# Designing a nanobody against a Nocardioidaceae carrier domain

The target was a carrier domain-containing protein from Nocardioidaceae, and the sequence used may represent just one domain of it.

Target sequence: MTIDTTEATLDRVGEAITDVIGPDHSAGTLTADTLLFGSLPELDSLALVELITVLEDRFGFEMDEDDINAEVFESVGSLAEYVGAQLG

Starting nanobody: QVKLQESGGGLVQPGGSLRLSCASSVPLSSFLGIGWYRQAPGKQRELVAGIILYSILEYADSVKGRFTISRDDAKNTVFLQMNSLTTEDTAVYYCNAFEYRRRTYSEYWGQGTQVTVSS

A model of the two together, with the target as the first chain:
């Protein structure tokens, strides 16, 4: 079992987002404060579902349907915080 | 069966207003996203406005400030208030919803309602 730090989890979540929407996305450098639905127009409904699948596969968890919500998906940081909490 | 039924389309003069309704046969909380697309003749279908992740509102740049999406959960209905209409808004407007449950993506479309903006 690998213990992830907050910084490492943030980086890995950012990589997952980039892999789903492409490296030429319009948001520039992703940071914890980057809003998923304010700064990333490439993240449409299908891309959201792809991102969930990628995160589940890469981090080894199953996302609870009740957690697929606006609070978790507010920003890169909020998503990374959620993913970090799932690792145990 | 999930059904989406649009209403409220019609003919209107430039500068006018219309309010579209989309009635759902199931609670709106069943959908991860619900909203409105439109398709003008010879153009691709485009997002107009949506409610995603139950609460995030999105609008196409071309309608920001003129259109407002809203919902009435008690009536299982989503609305699109369209103000300051121009001929560029002429299109068939479709209600669209999707859900992601048990790792299955499902998408639903209404049959569409015609909006025509003409003098």

The site spanned helices and loops of the target. It included the hydrophobic residues Phe37, Leu48, Val49, Ile52, Ile68 and Phe73, the polar Ser45, and acidic residues such as Glu56, Glu62 and Glu65. Numbering here is sequential along each chain, with no antibody scheme.

All structures were computed, and effects on binding were judged by a model's score for the interface, not by measurement. Each design was made from the best one so far, called the template, and compared with it.

## 1. Leu53Val/Ser55Leu

The first design, Leu53Val/Ser55Leu in CDR2, ranked lower than the starting nanobody. Binder Leu53 had rested against target Phe37, Leu48, Ile68, Asn69, Ala70 and Phe73, while Ser55 only grazed target Ala70. The variant could not be placed reliably. Valine may have been too short for that largely hydrophobic patch, though the added bulk at position 55 could also have mattered.

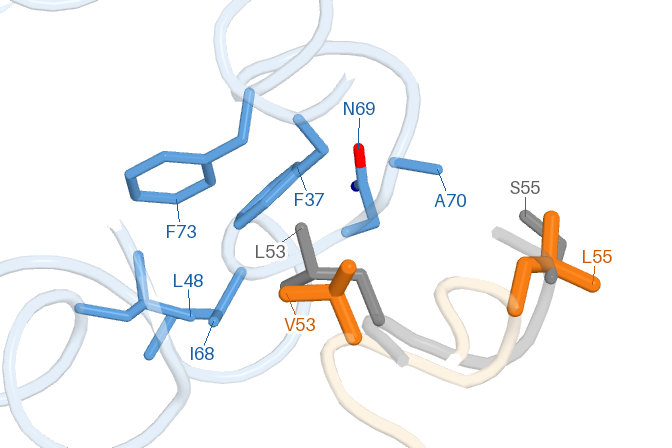
Leu53Val/Ser55Leu is shown with old side chains in gray, new ones in orange, and target residues, including Phe37, Leu48 and Phe73, in blue. Each close-up shows one of several predicted models, with close polar atoms joined by dashes; the discussion ignores those that don't recur across predictions.

## 2. Tyr100Leu/Tyr105Leu

In CDR3, Tyr100Leu/Tyr105Leu was far inferior by the score. Both tyrosines had leaned on target Val49, and Tyr100 also reached target Ile52 and Ile68. With leucines there, no dependable binding geometry emerged. Hydrophobicity alone was apparently not enough, and at least one position may have needed the breadth of a ring.

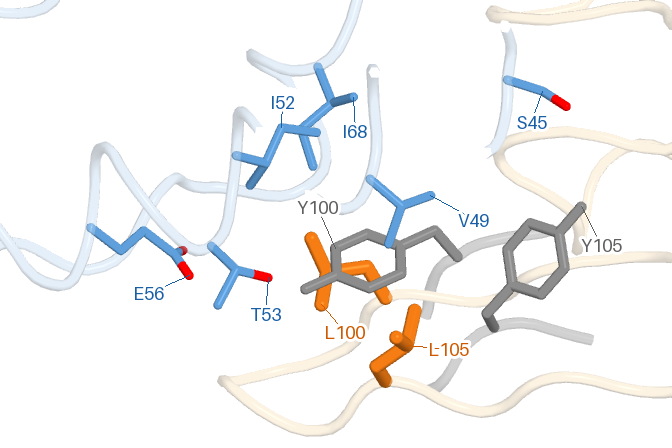
Tyr100Leu/Tyr105Leu is shown with target Val49, Ile52, Glu56 and Ile68.

## 3. Leu53Ser/Arg103His

Leu53Ser/Arg103His was expected to hurt binding severely. It put a small polar group where Leu53 had met the hydrophobic patch, and removed the CDR3 arginine that formed salt bridges with target Glu56 and Glu62. Histidine, shorter and mostly neutral, would replace those poorly. The new complex was too uncertain to interpret, and either change could have been responsible.

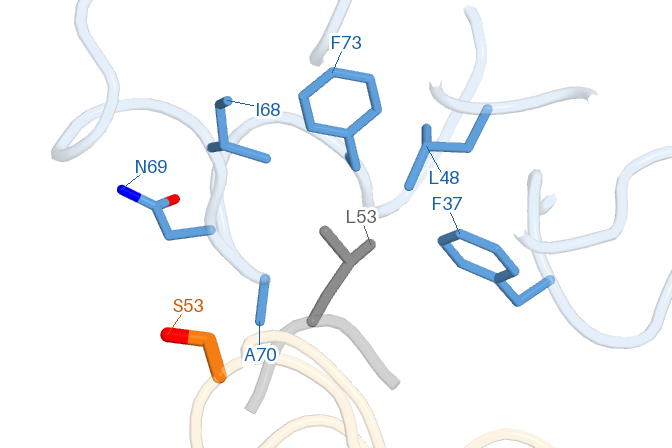
Leu53Ser appears beside target Phe37, Leu48, Ile68 and Phe73.

## 4. Ile52Tyr/Arg101Tyr

With Ile52Tyr/Arg101Tyr, the nanobody ranked lower. Its Ile52, in CDR2, had only brushed target Phe37, whereas tyrosine lay against both Phe37 and Ser45. In CDR3, Tyr101 likewise pressed on target Glu65, which arginine had scarcely reached. The added contact did not explain the decline, although losing a positive charge near an acidic surface might have contributed.

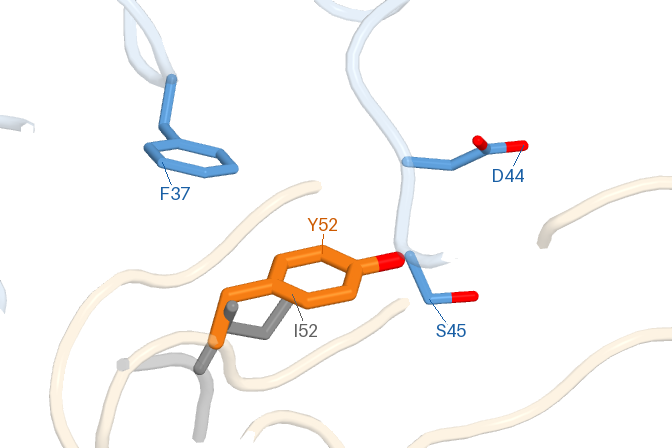
The binder's Ile52Tyr is shown with target Phe37, Asp44 and Ser45.

## 5. Leu32Ile

Leu32Ile, in CDR1, left the ranking about unchanged and was not kept. Both isomers touched target Ile68. Elsewhere, binder Ile52 and Glu58 gained contact with target Asp44, and binder Phe98 with target Leu46. Meanwhile, binder Tyr100 lost target Val49, and Arg103 lost its salt bridge to target Glu56. These shifts may have offset one another.

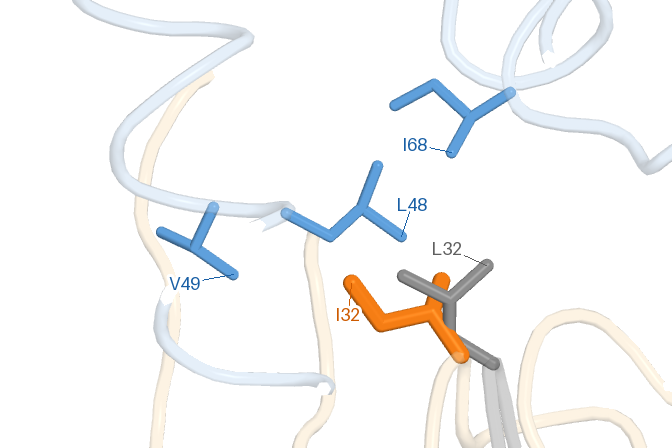
Leu32Ile appears with target Leu48, Val49 and Ile68.

## 6. Leu53Gly/Phe98Tyr

Leu53Gly/Phe98Tyr ranked far below the template. Glycine left no side chain to cover the hydrophobic patch, while tyrosine added a hydroxyl to the CDR3 ring that had sat against target Ser45. No trustworthy placement was found. Losing the leucine was the likelier cause, but the pair did not separate the effects.

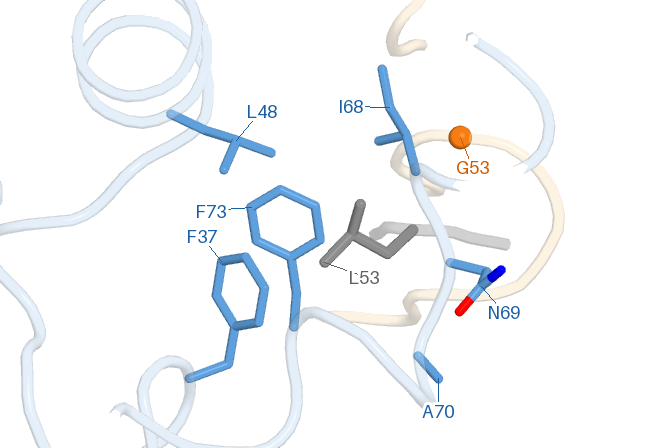
Leu53Gly is shown among target Phe37, Leu48, Ile68 and Phe73.

## 7. Leu53Thr/Ser55Met

By the score, Leu53Thr/Ser55Met was greatly inferior. Threonine offered a short, partly polar side chain where leucine had reached target Leu48 and Phe73, and methionine added length where serine had skimmed target Ala70. The model could not settle on a complex, so a poorer fit to this nonpolar surface remained an inference.

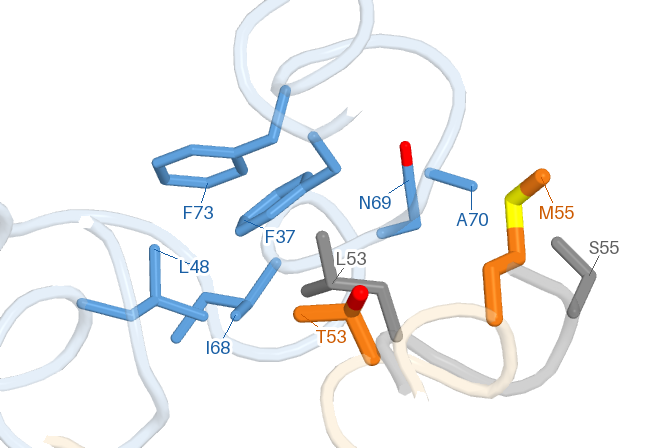
Leu53Thr/Ser55Met appears with target Phe37, Leu48, Ala70 and Phe73.

## 8. Ser55Ala/Tyr100Phe

Ser55Ala/Tyr100Phe ranked about level with the template, which stayed in place. Alanine grazed target Ala70 just as serine had. Phenylalanine held on to target Val49 and Ile52 but no longer engaged Ile68. This suggested that the ring at binder position 100 did most of the work and that its hydroxyl was dispensable in this template.

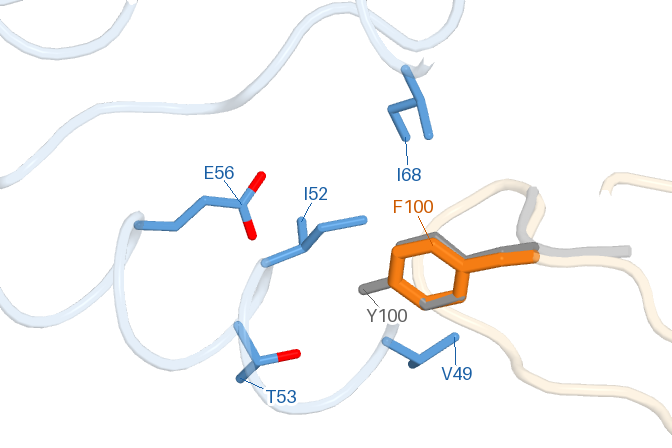
Tyr100Phe is shown with target Val49, Ile52, Glu56 and Ile68.

## 9. Arg101Ile

Arg101Ile was expected neither to help nor to hurt, and it was set aside. Arginine and isoleucine each made only glancing contact with target Glu65. The charge at this position therefore seemed to contribute little, which weakened the idea that its loss had caused the decline in design 4.

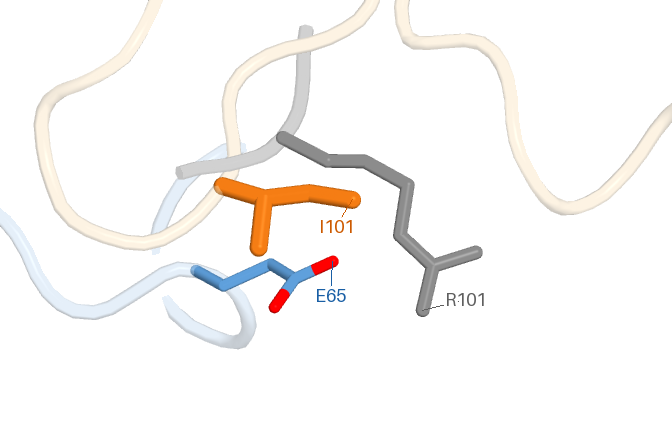
Arg101Ile appears beside target Glu65.

## 10. Leu53Gln

On its own, Leu53Gln ranked far lower. Leucine's broad contact with the target, from Phe37 and Leu48 across to Phe73, gave way to a complex that could not be modelled with confidence. This design isolated position 53. Glutamine is comparable in size but ends in a polar amide, so the patch appeared to require hydrophobic character as well as bulk.

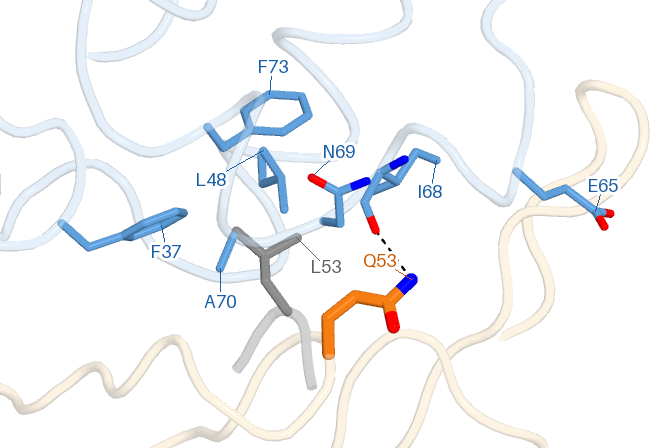
Leu53Gln is shown with target Phe37, Leu48, Glu65, Ile68 and Phe73.

## 11. Gly33Ser

Gly33Ser, in CDR1, was superior by the score and became the template. Glycine had made no consistent contact, whereas serine formed a hydrogen bond with target Ser45. Neighboring binder Leu32 lost its contact with target Ile68. A small hydroxyl group plausibly suited this spot by giving the target's serine a partner without crowding it.

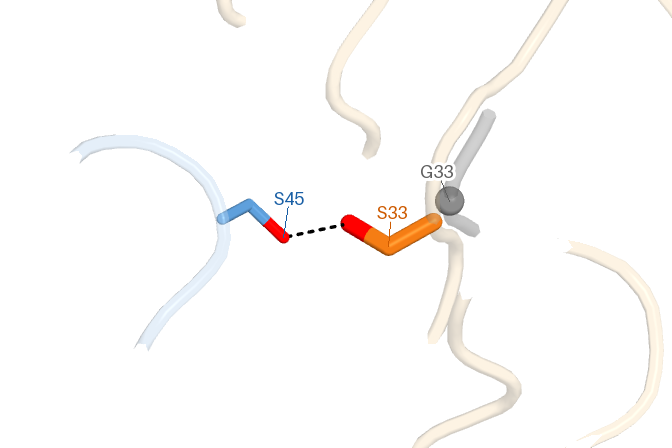
Gly33Ser appears beside target Ser45.

## 12. Ser33Asn/Tyr105Asn

Ser33Asn/Tyr105Asn ranked far below the new template. Asn33 preserved the hydrogen bond to target Ser45, but Asn105 hardly reached target Val49, where tyrosine had covered both Leu46 and Val49. Among other shifts, binder Leu53 lost target Ile68, Arg103 lost its salt bridge to target Glu56, and Arg102 gained one to target Glu62. Reduced hydrophobic coverage was a plausible cause, though the larger residue at position 33 could have shared the blame.

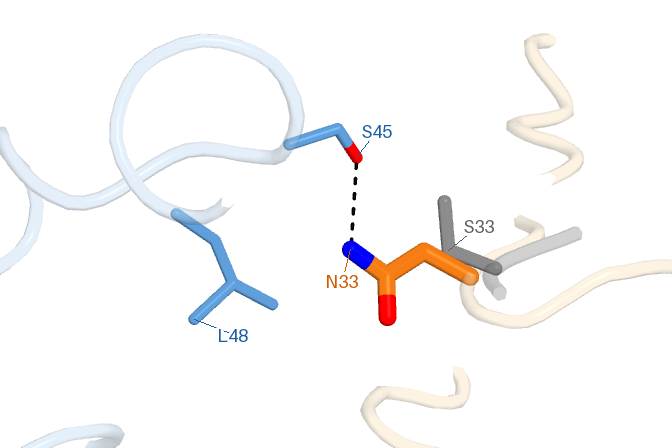
Ser33Asn is shown with target Ser45 and Leu48.

## 13. Ile56Phe/Phe98Leu

Ile56Phe/Phe98Leu was expected to help, and both substitutions were carried forward. Each position kept its target partners: Phe37 and Ala70 for position 56 in CDR2, and Ser45 and Leu46 for position 98. Binder Leu32 gained contact with target Ser45 and Val49, and Tyr100 gained a hydrogen bond to target Glu56. An aromatic partner for Phe37, a smaller residue at 98, or both may have let the loops settle better.

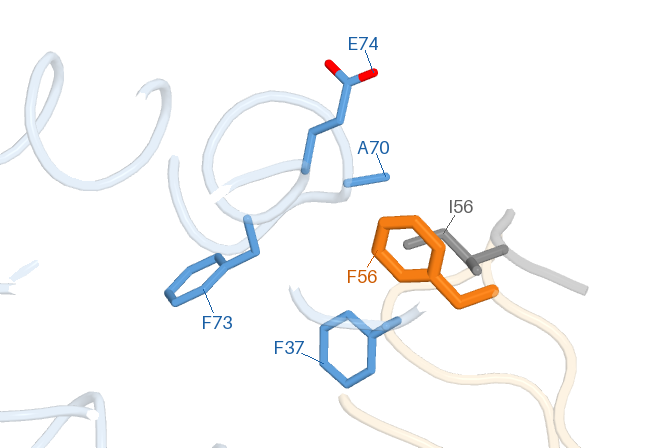
Ile56Phe appears with target Phe37, Ala70, Phe73 and Glu74.

## 14. Ile52Pro/Tyr105Leu

The design carrying Ile52Pro/Tyr105Leu was inferior by the score. Proline at binder position 52 kept target Phe37 but lost Asp44, and Leu105 only skimmed target Leu46 and Val49, where tyrosine had rested. The bond from binder Tyr100 to target Glu56 disappeared too, along with contacts from binder Leu32 and Arg101. Proline may have constrained CDR2, or leucine may have been a poor substitute for a flat ring.

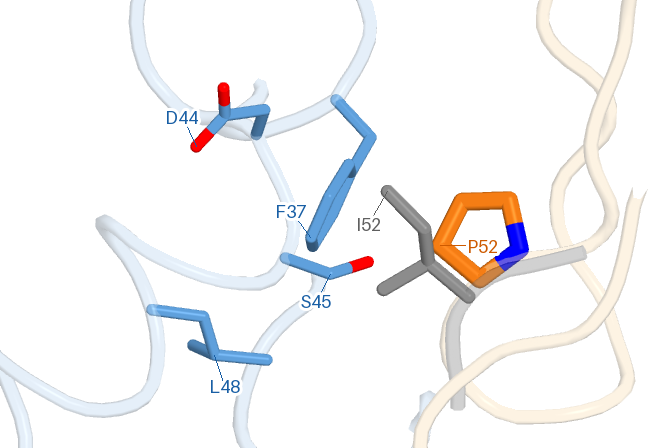
The binder's Ile52Pro is shown with target Phe37, Asp44, Ser45 and Leu48.

## 15. Leu32Val

Leu32Val made little difference to the ranking and was not adopted. Leucine had sat against target Ser45, Leu48 and Val49, while the shorter valine merely brushed Leu48, Val49 and Ile68. The salt bridge from binder Arg103 to target Glu56 was also lost. Neither that bridge nor snug contact at position 32 seemed essential.

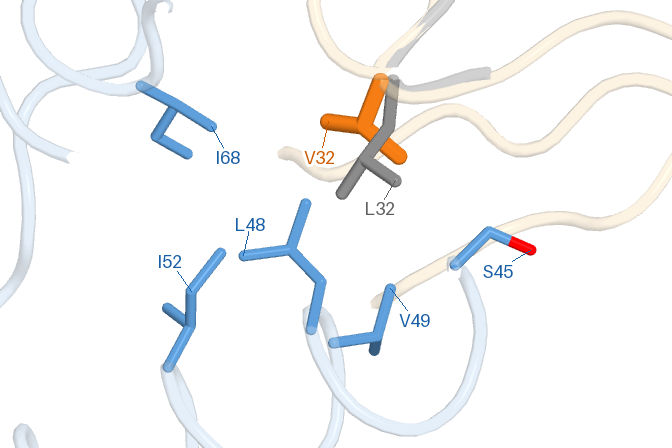
Leu32Val appears with target Ser45, Leu48, Val49 and Ile68.

## 16. Glu58Gln/Tyr105His

Glu58Gln/Tyr105His ranked higher and became the template. In CDR2, Glu58 had lacked a stable partner, but glutamine formed a hydrogen bond to the backbone of target Leu43. His105 retained target Val49 while giving up Leu46, and binder Arg103 lost its bridge to target Glu56. Trading a negative charge for a neutral amide near target Asp44 may have helped, though neither substitution was tested alone.

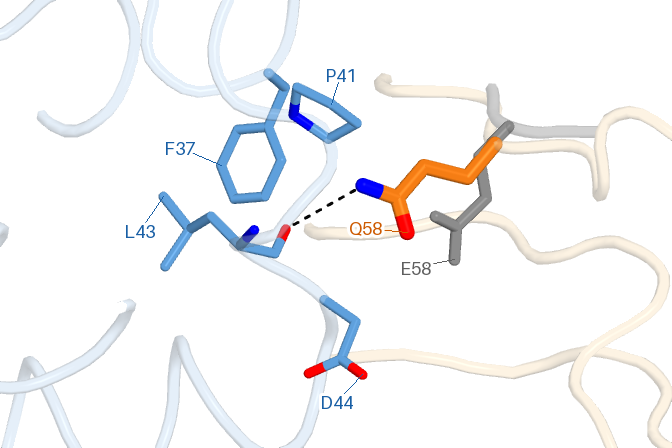
Glu58Gln is shown with target Phe37, Pro41, Leu43 and Asp44.

## 17. Leu53Gly/Gln58Ile

Leu53Gly/Gln58Ile was expected to hurt greatly. It removed the leucine lying against target Leu48, Ile68, Asn69, Ala70 and Phe73, together with the amide that had bonded to the backbone of target Leu43. No reliable arrangement was predicted. The result fitted the earlier sensitivity of position 53, although both losses may have counted.

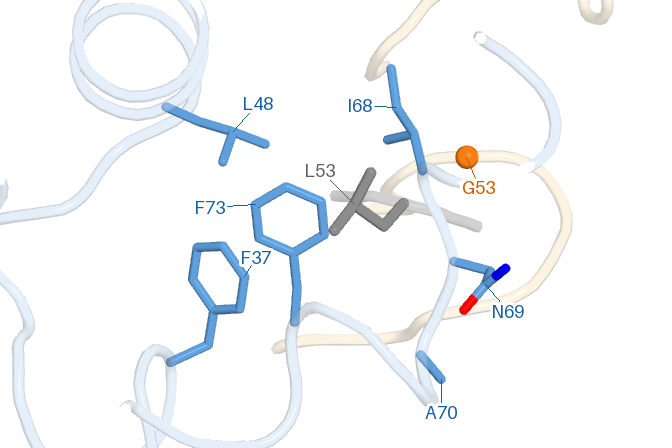
Leu53Gly appears among target Leu48, Ile68, Ala70 and Phe73.

## 18. Leu32Tyr/Ser33Asn

Leu32Tyr/Ser33Asn was far inferior by the score. Tyrosine touched target Leu48 and Ile68, where leucine had touched Leu48 and Val49. Asn33 hydrogen-bonded to target Ser45, which serine only grazed in this template. Despite new contacts from binder Tyr100 and His105, binder Ile52, Leu53 and Leu98 lost target Asp44, Ala70 and Leu46, respectively. The bulkier CDR1 may have displaced the neighboring loops.

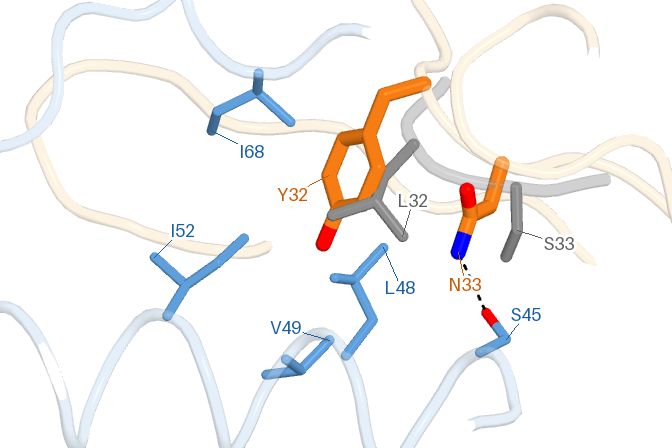
Leu32Tyr/Ser33Asn is shown with target Ser45, Leu48, Val49 and Ile68.

## What the target wants from a binder

The best design overall was design 16, which carried Gly33Ser/Ile56Phe/Glu58Gln/Phe98Leu/Tyr105His. It ranked far higher than the starting nanobody, and its interface was predicted with moderate confidence.

Final sequence: QVKLQESGGGLVQPGGSLRLSCASSVPLSSFLSIGWYRQAPGKQRELVAGIILYSFLQYADSVKGRFTISRDDAKNTVFLQMNSLTTEDTAVYYCNALEYRRRTHSEYWGQGTQVTVSS

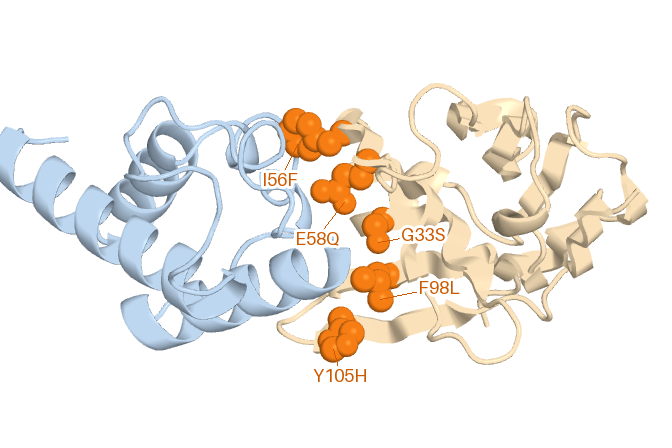
The whole final complex is shown with the target in pale blue, the binder in pale orange, and side chains that differ from the start as orange spheres.

Most clearly, the predictions favored leucine at binder position 53, against the target patch around Leu48, Ile68 and Phe73. Every design that replaced it ranked lower, although only glutamine was tested alone. Nearby, they favored binder Ile52 and Phe56 against target Phe37, and a neutral amide at position 58 for the backbone of target Leu43.

In CDR3, the favored pattern was leucine at 98 against target Ser45 and Leu46, with rings at 100 and 105 over target Val49. The gains at 56, 58, 98 and 105 all came in pairs, so individual credit remained uncertain. Binder Arg101 and Arg103 ended in salt bridges with target Glu65 and Asp57, respectively, though Arg101 had earlier been replaceable. In CDR1, serine was preferred at 33, while 32 accepted leucine, isoleucine or valine.

The predictions argued against small or polar residues at 53. On the weaker evidence of paired substitutions, they also disfavored tyrosine or proline at binder position 52, loss of the rings at 100 and 105, tyrosine at 32 and asparagine at 33, even when such changes brought new contacts.